The starting design was a 91-residue helical minibinder set against a bacterial NADH pyrophosphatase. It leaned on the target mainly with its third helix, covering the target's C-terminal end and the neighboring strands and loops. Every structure here was modeled, and every binding outcome is a prediction from those models rather than a measurement.

Target sequence: MSQNFRNPVPTVDIIIETEGASKRGIVLIKRKNPPYGWAIPGGFVDYGETLEDAAKREAFEETGLTVELVRQFHTYSDPSRDPRQHTISTVFIAKAKGEPKGMDDAMEAKIFRFDEIPQDMAFDHRKILEDYFTAKY

Starting design: MSKREELKKALRKLEEEFLKDRAAGKPVDKRVIKRLREMLENIEDSEFAEEVRRVAAVAARYKFMYADDPELVALLEKILERAEELRREFQ

The predicted pose of the binder on its target:
């Protein structure tokens, strides 16, 4: 391994359509670390991991939900989307039942409806949710 | 009248009838309907078949999220039925 390349880092995010105890919606998590704010659950893809396995793992680690992946929604690759480094995110739509719990890197995890999306969104996740809500992809 | 204009007119009529038929609207109901209308009006595509697909997808997602409001679900089911009828016309 004599060459080093400066490559973007692959990530996943998961739009989890969940049936909670008294509410249906999508799951957002409140971040513990910068960038602060609410975000779609997600994270880095581990070496040797498929995008699908990363999506299921991150959804569980951050929300406690076991998800059924429905499909890839879209991949977001603007070099400035993540202020920490150049990331590429493949976003999935998934389904779950149950109450999300804030776990690992999430202070809180909650179910949101279209009219409840918080102003304080991290990354490019407001744009991602707008694309989702209008079924752009 | 074009198919796109027919769709938009039908959607507005359904929304107007829904709001008219409800006893003095709740603040949440009005906000949800306004959001739905804004989303549907912002759906434009150069291909009408894709626009119809997006309208149906939005209505289905709202139906999932607001399943606890039977009157809103009934409106969304009418939107879905109209969109599906239009999809079949373009097969």

At one end of the binder's helix 3, Arg53, Arg54 and Arg61 hydrogen-bonded to the target's backbone between Tyr132 and Ala135. At the other, binder Phe64 lay across target Glu17, Thr18, Arg24 and Gly25, while binder Met65 reached target Phe114 and Phe133. This design was the first parent sequence, meaning the best design so far, from which each variant was made and against which it was judged.

Predicted affinity following R31N/V32I/R54E turned out much lower. The variant could not be placed reliably on the target. In the parent, Arg31 formed a salt bridge with target Asp115, Arg54 bonded to the backbone of target Thr134 and Ala135, and Val32 had no consistent contact. A glutamate side chain cannot donate arginine's hydrogen bonds, which may have contributed.

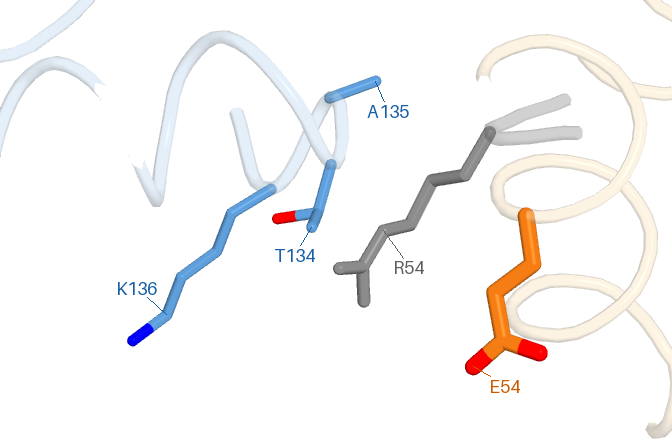
R54E laid onto the parent's pose, with the old side chain gray, the new one orange, and target Thr134, Ala135 and Lys136 blue. Here and below, any dashes link polar atoms that lie close in one sampled model; the text goes by what most predictions agree on, which may be fewer bonds.

The modeled interface after R31E/R53Y/F64V was plausibly far less stable. No dependable binding arrangement emerged. The swaps put a negative charge where the binder had paired with target Asp115, removed the arginine bonded to target Ala135, and shrank the binder's Phe64 ring to a small branched group. Any of these could have mattered.

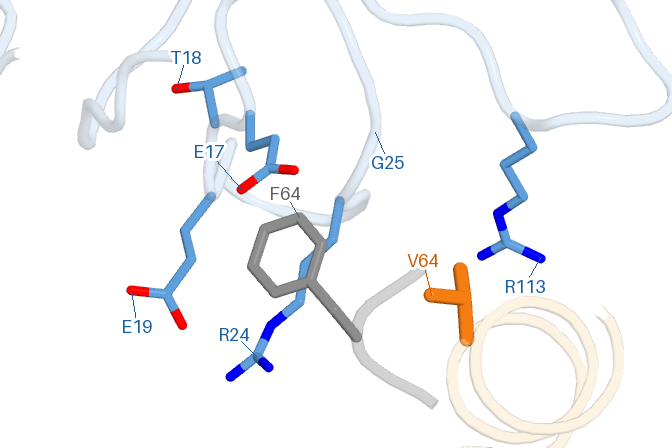
F64V laid onto the parent's pose, near target Glu17, Thr18, Arg24 and Gly25.

Predicted binding after R35S/V58M/R61F/F64A deteriorated sharply. The binder's position became uncertain. Its Arg35 had only grazed the target, but Val58 had rested on target Thr134 and Arg61 had bonded to the backbone of target Tyr132. Phenylalanine's side chain offers no such bond, and alanine at binder position 64 leaves little surface for packing.

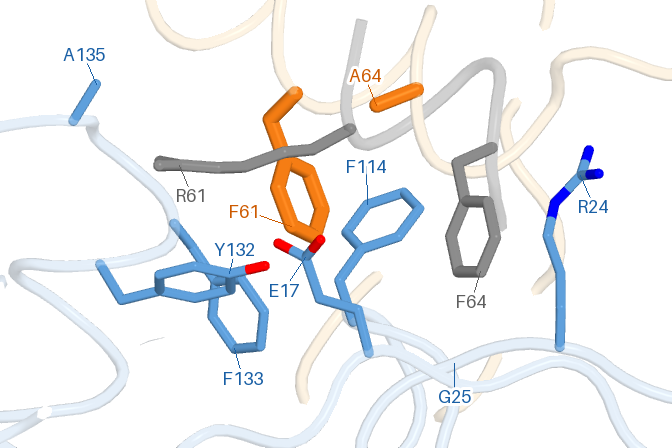
R61F and F64A with target Glu17, Arg24, Gly25, Tyr132 and Phe133.

With R54S/F64Y/Y66M/D68S, computed affinity came out much lower. The model again failed to settle on a placement. Binder Tyr66 had hydrogen-bonded to target Asp115, and binder Asp68 had formed a salt bridge with target Arg113. Replacing both along with Arg54 probably weakened polar attachments at either end of the helix.

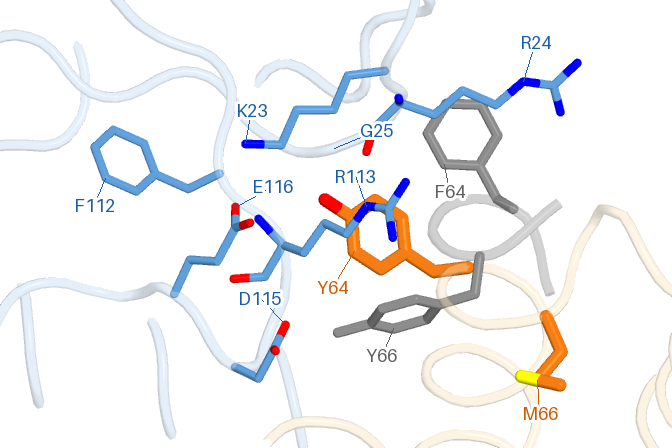
F64Y and Y66M laid onto the parent's pose, near target Arg24, Gly25, Arg113 and Asp115.

The predicted interface after M65F was plausibly less stable. The new ring still met target Gly25 and Phe133 and added Ile26, but gave up methionine's contacts with target Arg113 and Phe114. Binder Tyr66 also lost its bond to the backbone of target Asp115, although binder Arg61 gained one to target Tyr132. A flexible side chain may fit this spot better than a rigid ring.

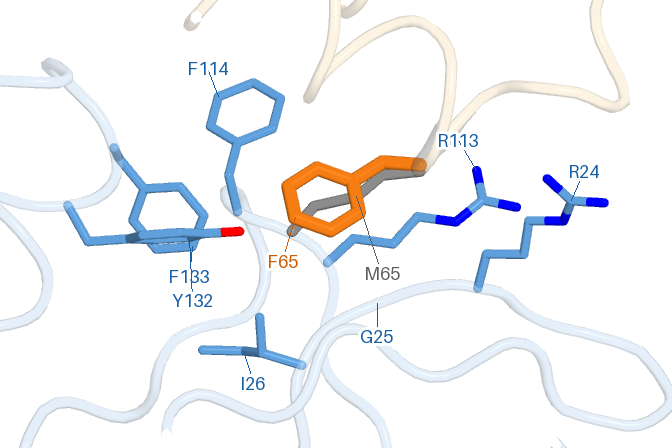
M65F among target Gly25, Ile26, Arg113, Phe114 and Phe133.

Modeled binding deteriorated after F64Y alone. Tyrosine adds only a hydroxyl, yet of the target residues that phenylalanine had covered, it kept just Arg24. The salt bridge from binder Arg31 to target Asp115 disappeared too. The site may have had no comfortable place for a polar tip on the ring.

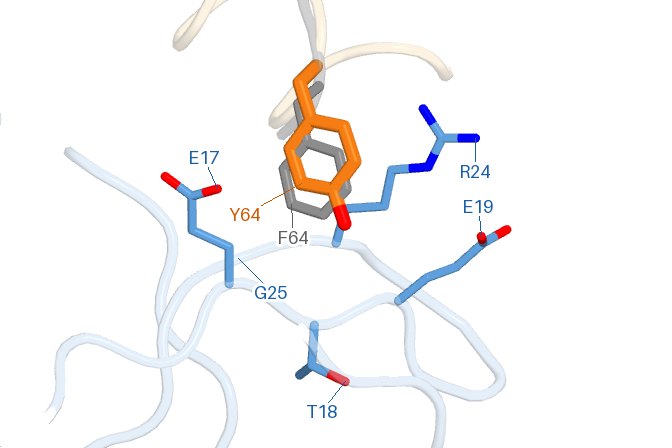
F64Y beside target Glu17, Thr18, Glu19, Arg24 and Gly25.

Expected affinity following R35P/R53Y/R54G was far lower. There was no trustworthy complex to inspect. Binder Arg53 and Arg54, which had held the backbone of the target's tail, were both gone. Proline and glycine also tend to destabilize helices, so the binder's own fold may have suffered.

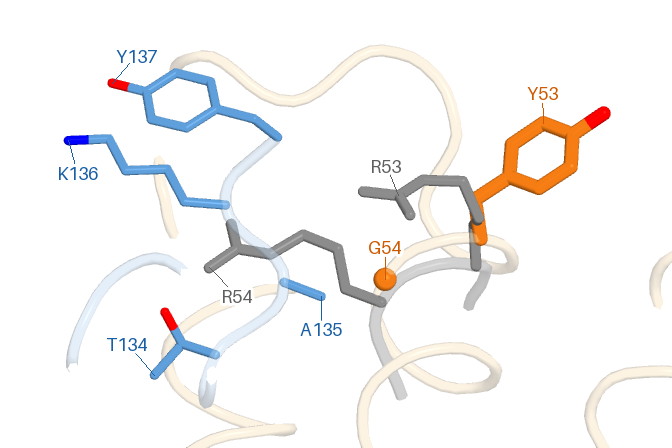
R54G and R53Y with target Thr134, Ala135, Lys136 and Tyr137.

After R61Q/Y62H/M65A, the interface was predicted to be much less stable. The binder found no clear seat. Its Tyr62 and Met65 had both touched target Phe114, and its Arg61 had held target Tyr132. Lost hydrophobic surface is a reasonable explanation, though the swaps cannot be separated.

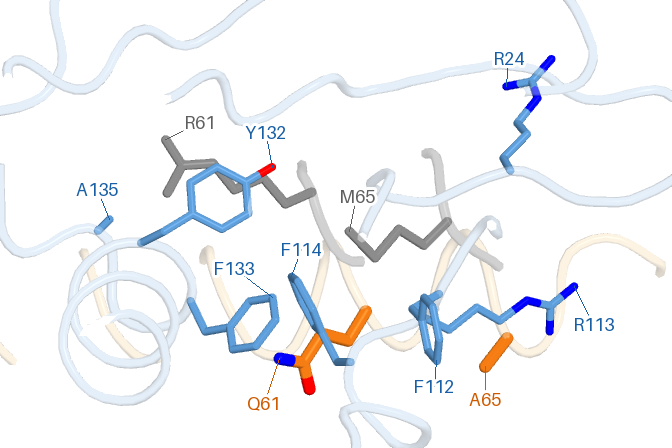
M65A and R61Q laid onto the parent's pose, near target Arg113, Phe114, Tyr132 and Phe133.

Computed binding after F64L deteriorated greatly. This swap alone left the binder without a reliable placement. Leucine is hydrophobic too, so the result suggests that the surface around target Gly25 suited phenylalanine's broad, flat shape in particular.

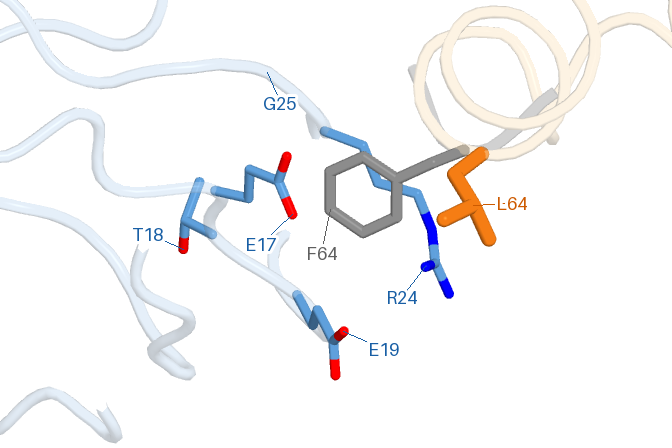
F64L beside target Glu17, Thr18, Glu19, Arg24 and Gly25.

Predicted affinity following F64D turned out much lower. The aspartate formed a salt bridge with target Arg24, but the ring's packing was gone. The ion pair apparently could not compensate, perhaps partly because target Glu17 and Glu19 carried negative charges nearby.

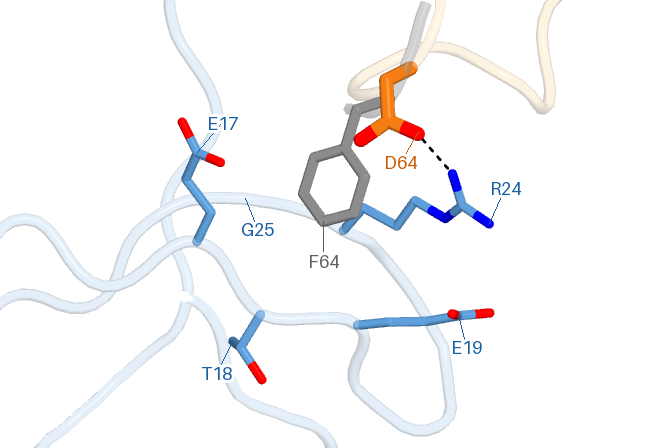
F64D beside target Glu17, Thr18, Glu19, Arg24 and Gly25.

The modeled interface after L14W/R22L/V58I was plausibly far more stable. Binder positions 14 and 22, both on helix 1, had made no lasting contact before. Now Trp14 touched target Thr134, and Leu22 nestled among target Phe114, Ile117, Glu130 and Phe133, a largely hydrophobic patch likely to suit leucine better than arginine. On helix 3, Ile58 kept valine's contact with target Thr134 and also reached Ala135.

Binder Glu15 and Leu19 joined the interface as well, while Arg31 lost its salt bridge to target Asp115. The gain probably came from engaging more of helix 1, though no single swap can take the credit. This variant became the parent sequence.

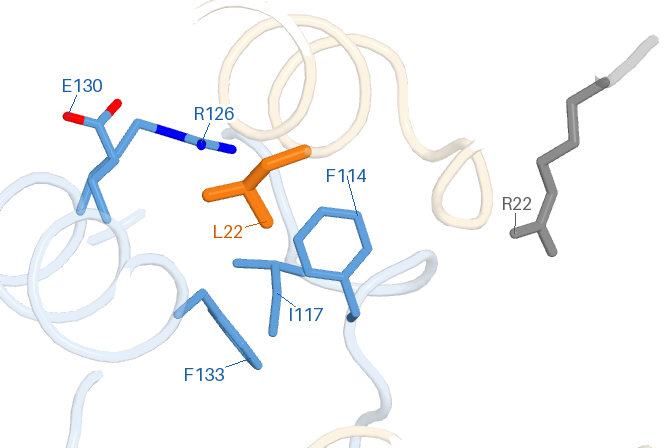
R22L with the old binder laid onto the new pose, among target Phe114, Ile117, Glu130 and Phe133.

Predicted binding after F18L/D21M/A23R/L40I improved. Binder Arg23 kept alanine's backbone hydrogen bond to target Gln119 and added a salt bridge with target Glu130. Binder Leu18 settled against target Phe114, which the old phenylalanine had only brushed, and Met21 offered that same ring a nonpolar neighbor in place of aspartate. Binder position 40 stayed out of the interface. Both charge pairing and hydrophobic fit may have helped, and all four swaps were carried forward.

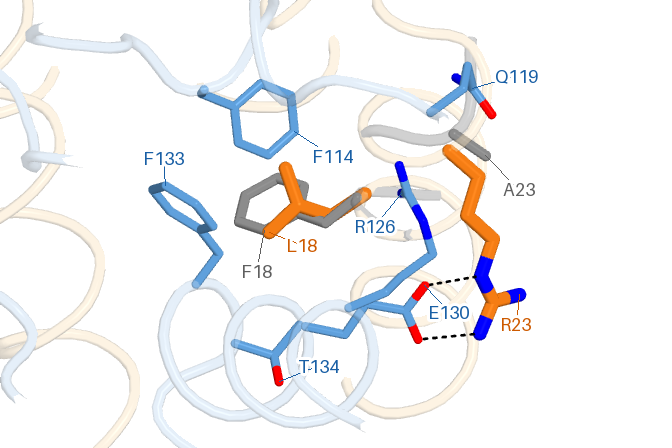
A23R and F18L with target Phe114, Gln119, Glu130 and Phe133.

Computed affinity following Y62L came out higher. In the parent, Tyr62 had touched target Phe114 and Phe133 and hydrogen-bonded to the latter's backbone, whereas leucine kept only the Phe114 contact. Binder Met65 gained contact with target Ile26, and binder Arg61 lost a salt bridge to target Glu17. These contacts do not readily explain the gain, although a smaller side chain may have let its neighbors settle. Y62L joined the parent sequence.

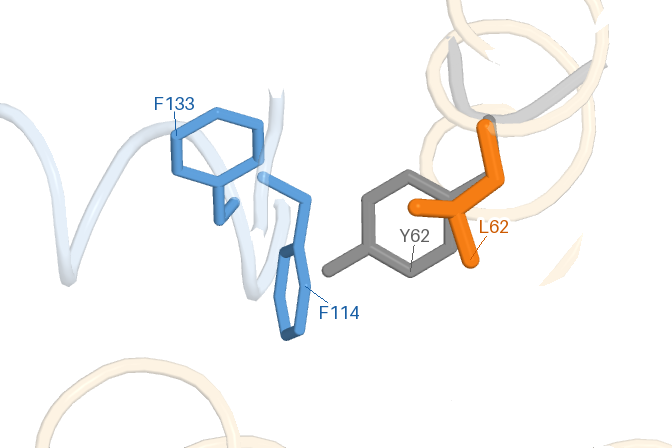
Y62L next to target Phe114 and Phe133.

The predicted interface after E15T/R23E/V28H/Y66Q was plausibly much less stable. Binder positions 15 and 23 let go of the target, with Glu23 presumably repelled by target Glu130. Binder His28 only skimmed target Phe114, where valine had rested. Binder Gln66 bonded to target Arg113 but lost tyrosine's hydrogen bonds to Phe114 and Asp115. The binder's Leu18 and Leu19 lost contacts too, suggesting that helix 1 had loosened.

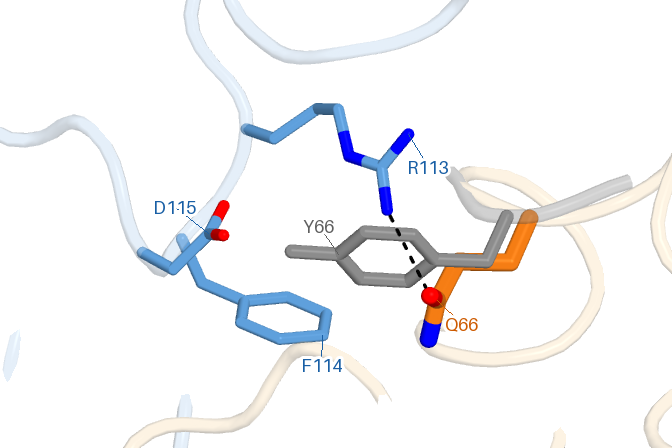
Y66Q next to target Arg113, Phe114 and Asp115.

Modeled binding after L19D/L22I/R54N/L62A deteriorated severely. No convincing placement remained. Binder Leu19 had lain against target Glu130 and Thr134, so aspartate would have brought like charges together. The other swaps reshaped or trimmed the leucines around target Phe114 and shortened the side chain that had reached target Ala135.

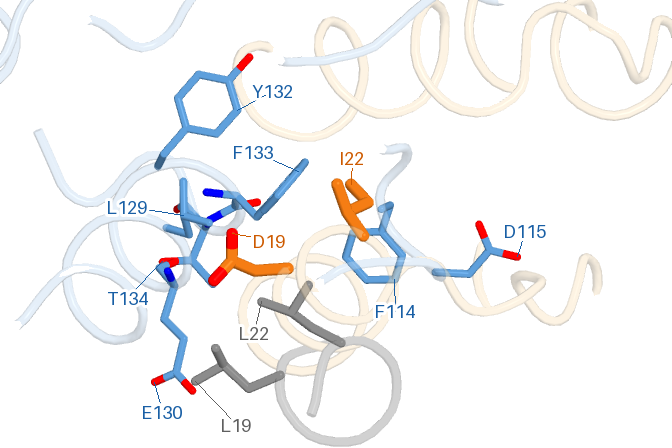
L22I and L19D laid onto the parent's pose, near target Phe114, Glu130, Phe133 and Thr134.

Expected affinity following E15N/L22Y/R54F/R61W turned out far lower. Binder Asn15 and Tyr22 made no consistent contact, possibly because tyrosine was too large for leucine's niche. Binder Phe54 touched target Thr134, and binder Trp61 met target Phe114 and Phe133, but the backbone hydrogen bonds made by the old arginines were gone. Added aromatic bulk seemed a poor substitute.

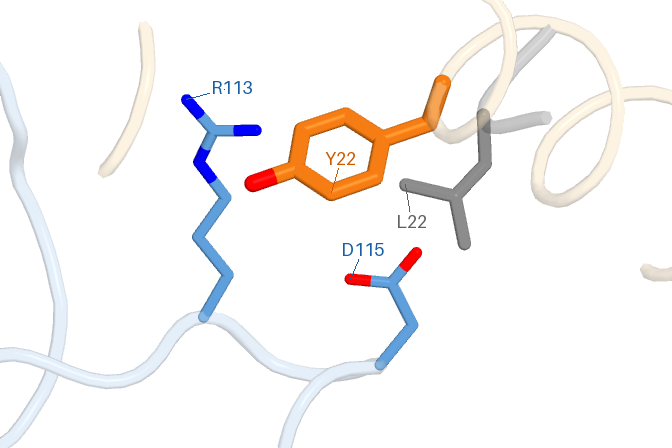
L22Y with the old binder laid onto the new pose, shown with target Arg113 and Asp115.

After A67G, the modeled interface was plausibly as stable as before. Removing the methyl group from this binder loop residue ended its contact with target Arg24, which apparently contributed little. The parent sequence kept its alanine.

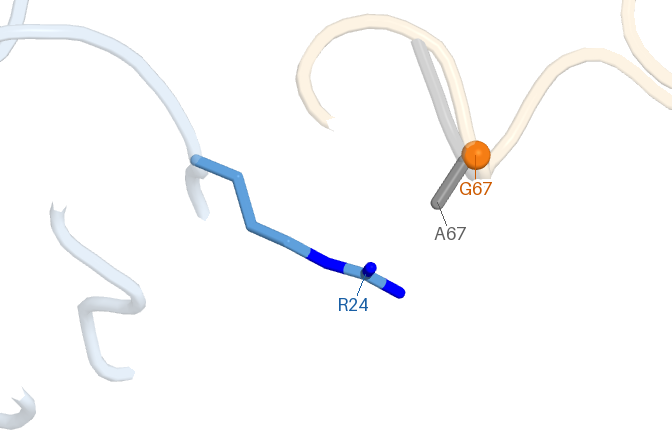
A67G next to target Arg24.

Predicted binding after L22E/K26E/R53M/R54V deteriorated sharply. The binder shifted, leaving its Glu22, Glu26 and Met53 without steady contacts and Val54 only grazing target Thr134 and Ala135. Binder Lys26 had been marginal anyway. Likelier causes were putting a charge at Leu22's hydrophobic site, close to target Glu130, and losing the arginines' bonds to the target's tail.

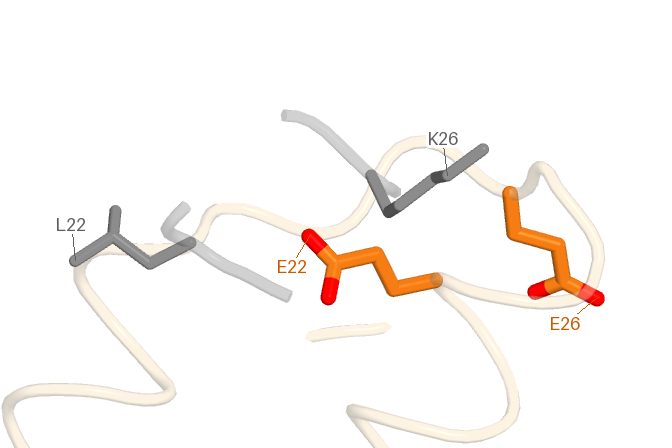
L22E and K26E with the old binder laid onto the new pose, and no target residue close enough to draw.

Computed affinity following P27L was essentially unchanged. Leucine in this binder loop rested against target Asp115, which proline had scarcely reached. A nonpolar side chain probably gains little from touching a charged one, and the swap was not kept.

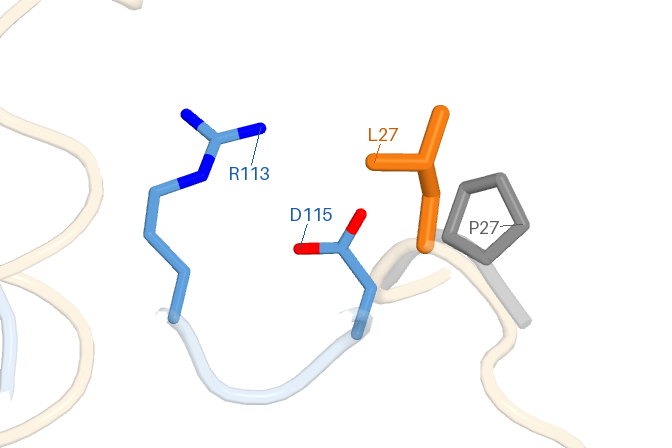
P27L next to target Arg113 and Asp115.

The best design overall therefore carried L14W/F18L/D21M/R22L/A23R/L40I/V58I/Y62L. It was predicted to bind far better than the starting design, and its interface was modeled with confidence.

Final design: MSKREELKKALRKWEEELLKMLRAGKPVDKRVIKRLREMIENIEDSEFAEEVRRVAAIAARLKFMYADDPELVALLEKILERAEELRREFQ

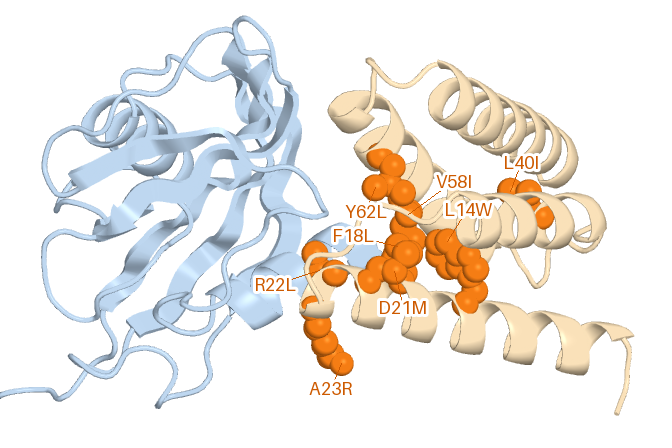
The whole final complex, with the target pale blue, the binder pale orange, and side chains that differ from the start shown as orange spheres.

For this target, the predictions favored a binder that surrounded target Phe114 and Phe133 with nonpolar side chains from both helix 1 and helix 3. That meant leucines at binder positions 18, 22 and 62 and flexible methionines at 21 and 65, with Leu19 and Ile58 covering target Thr134. The clearest evidence came from single swaps in the binder, where leucine beat tyrosine at 62, methionine beat phenylalanine at 65, and phenylalanine beat tyrosine, leucine and aspartate at 64.

Around that core, the favored design kept well-matched polar partners, although the evidence for these came from combined swaps. Binder Arg23 paired with target Glu130, binder Tyr66 with target Asp115, and binder Asp68 with target Arg113, while binder Arg53, Arg54 and Arg61 held the backbone of the target's C-terminal end. Binder loop positions 27 and 67 tolerated the swaps tried. The predictions argued against placing acidic residues opposite target Glu130, crowding the hydrophobic patch with bulky rings, stripping the arginines from helix 3, or replacing the binder's Phe64.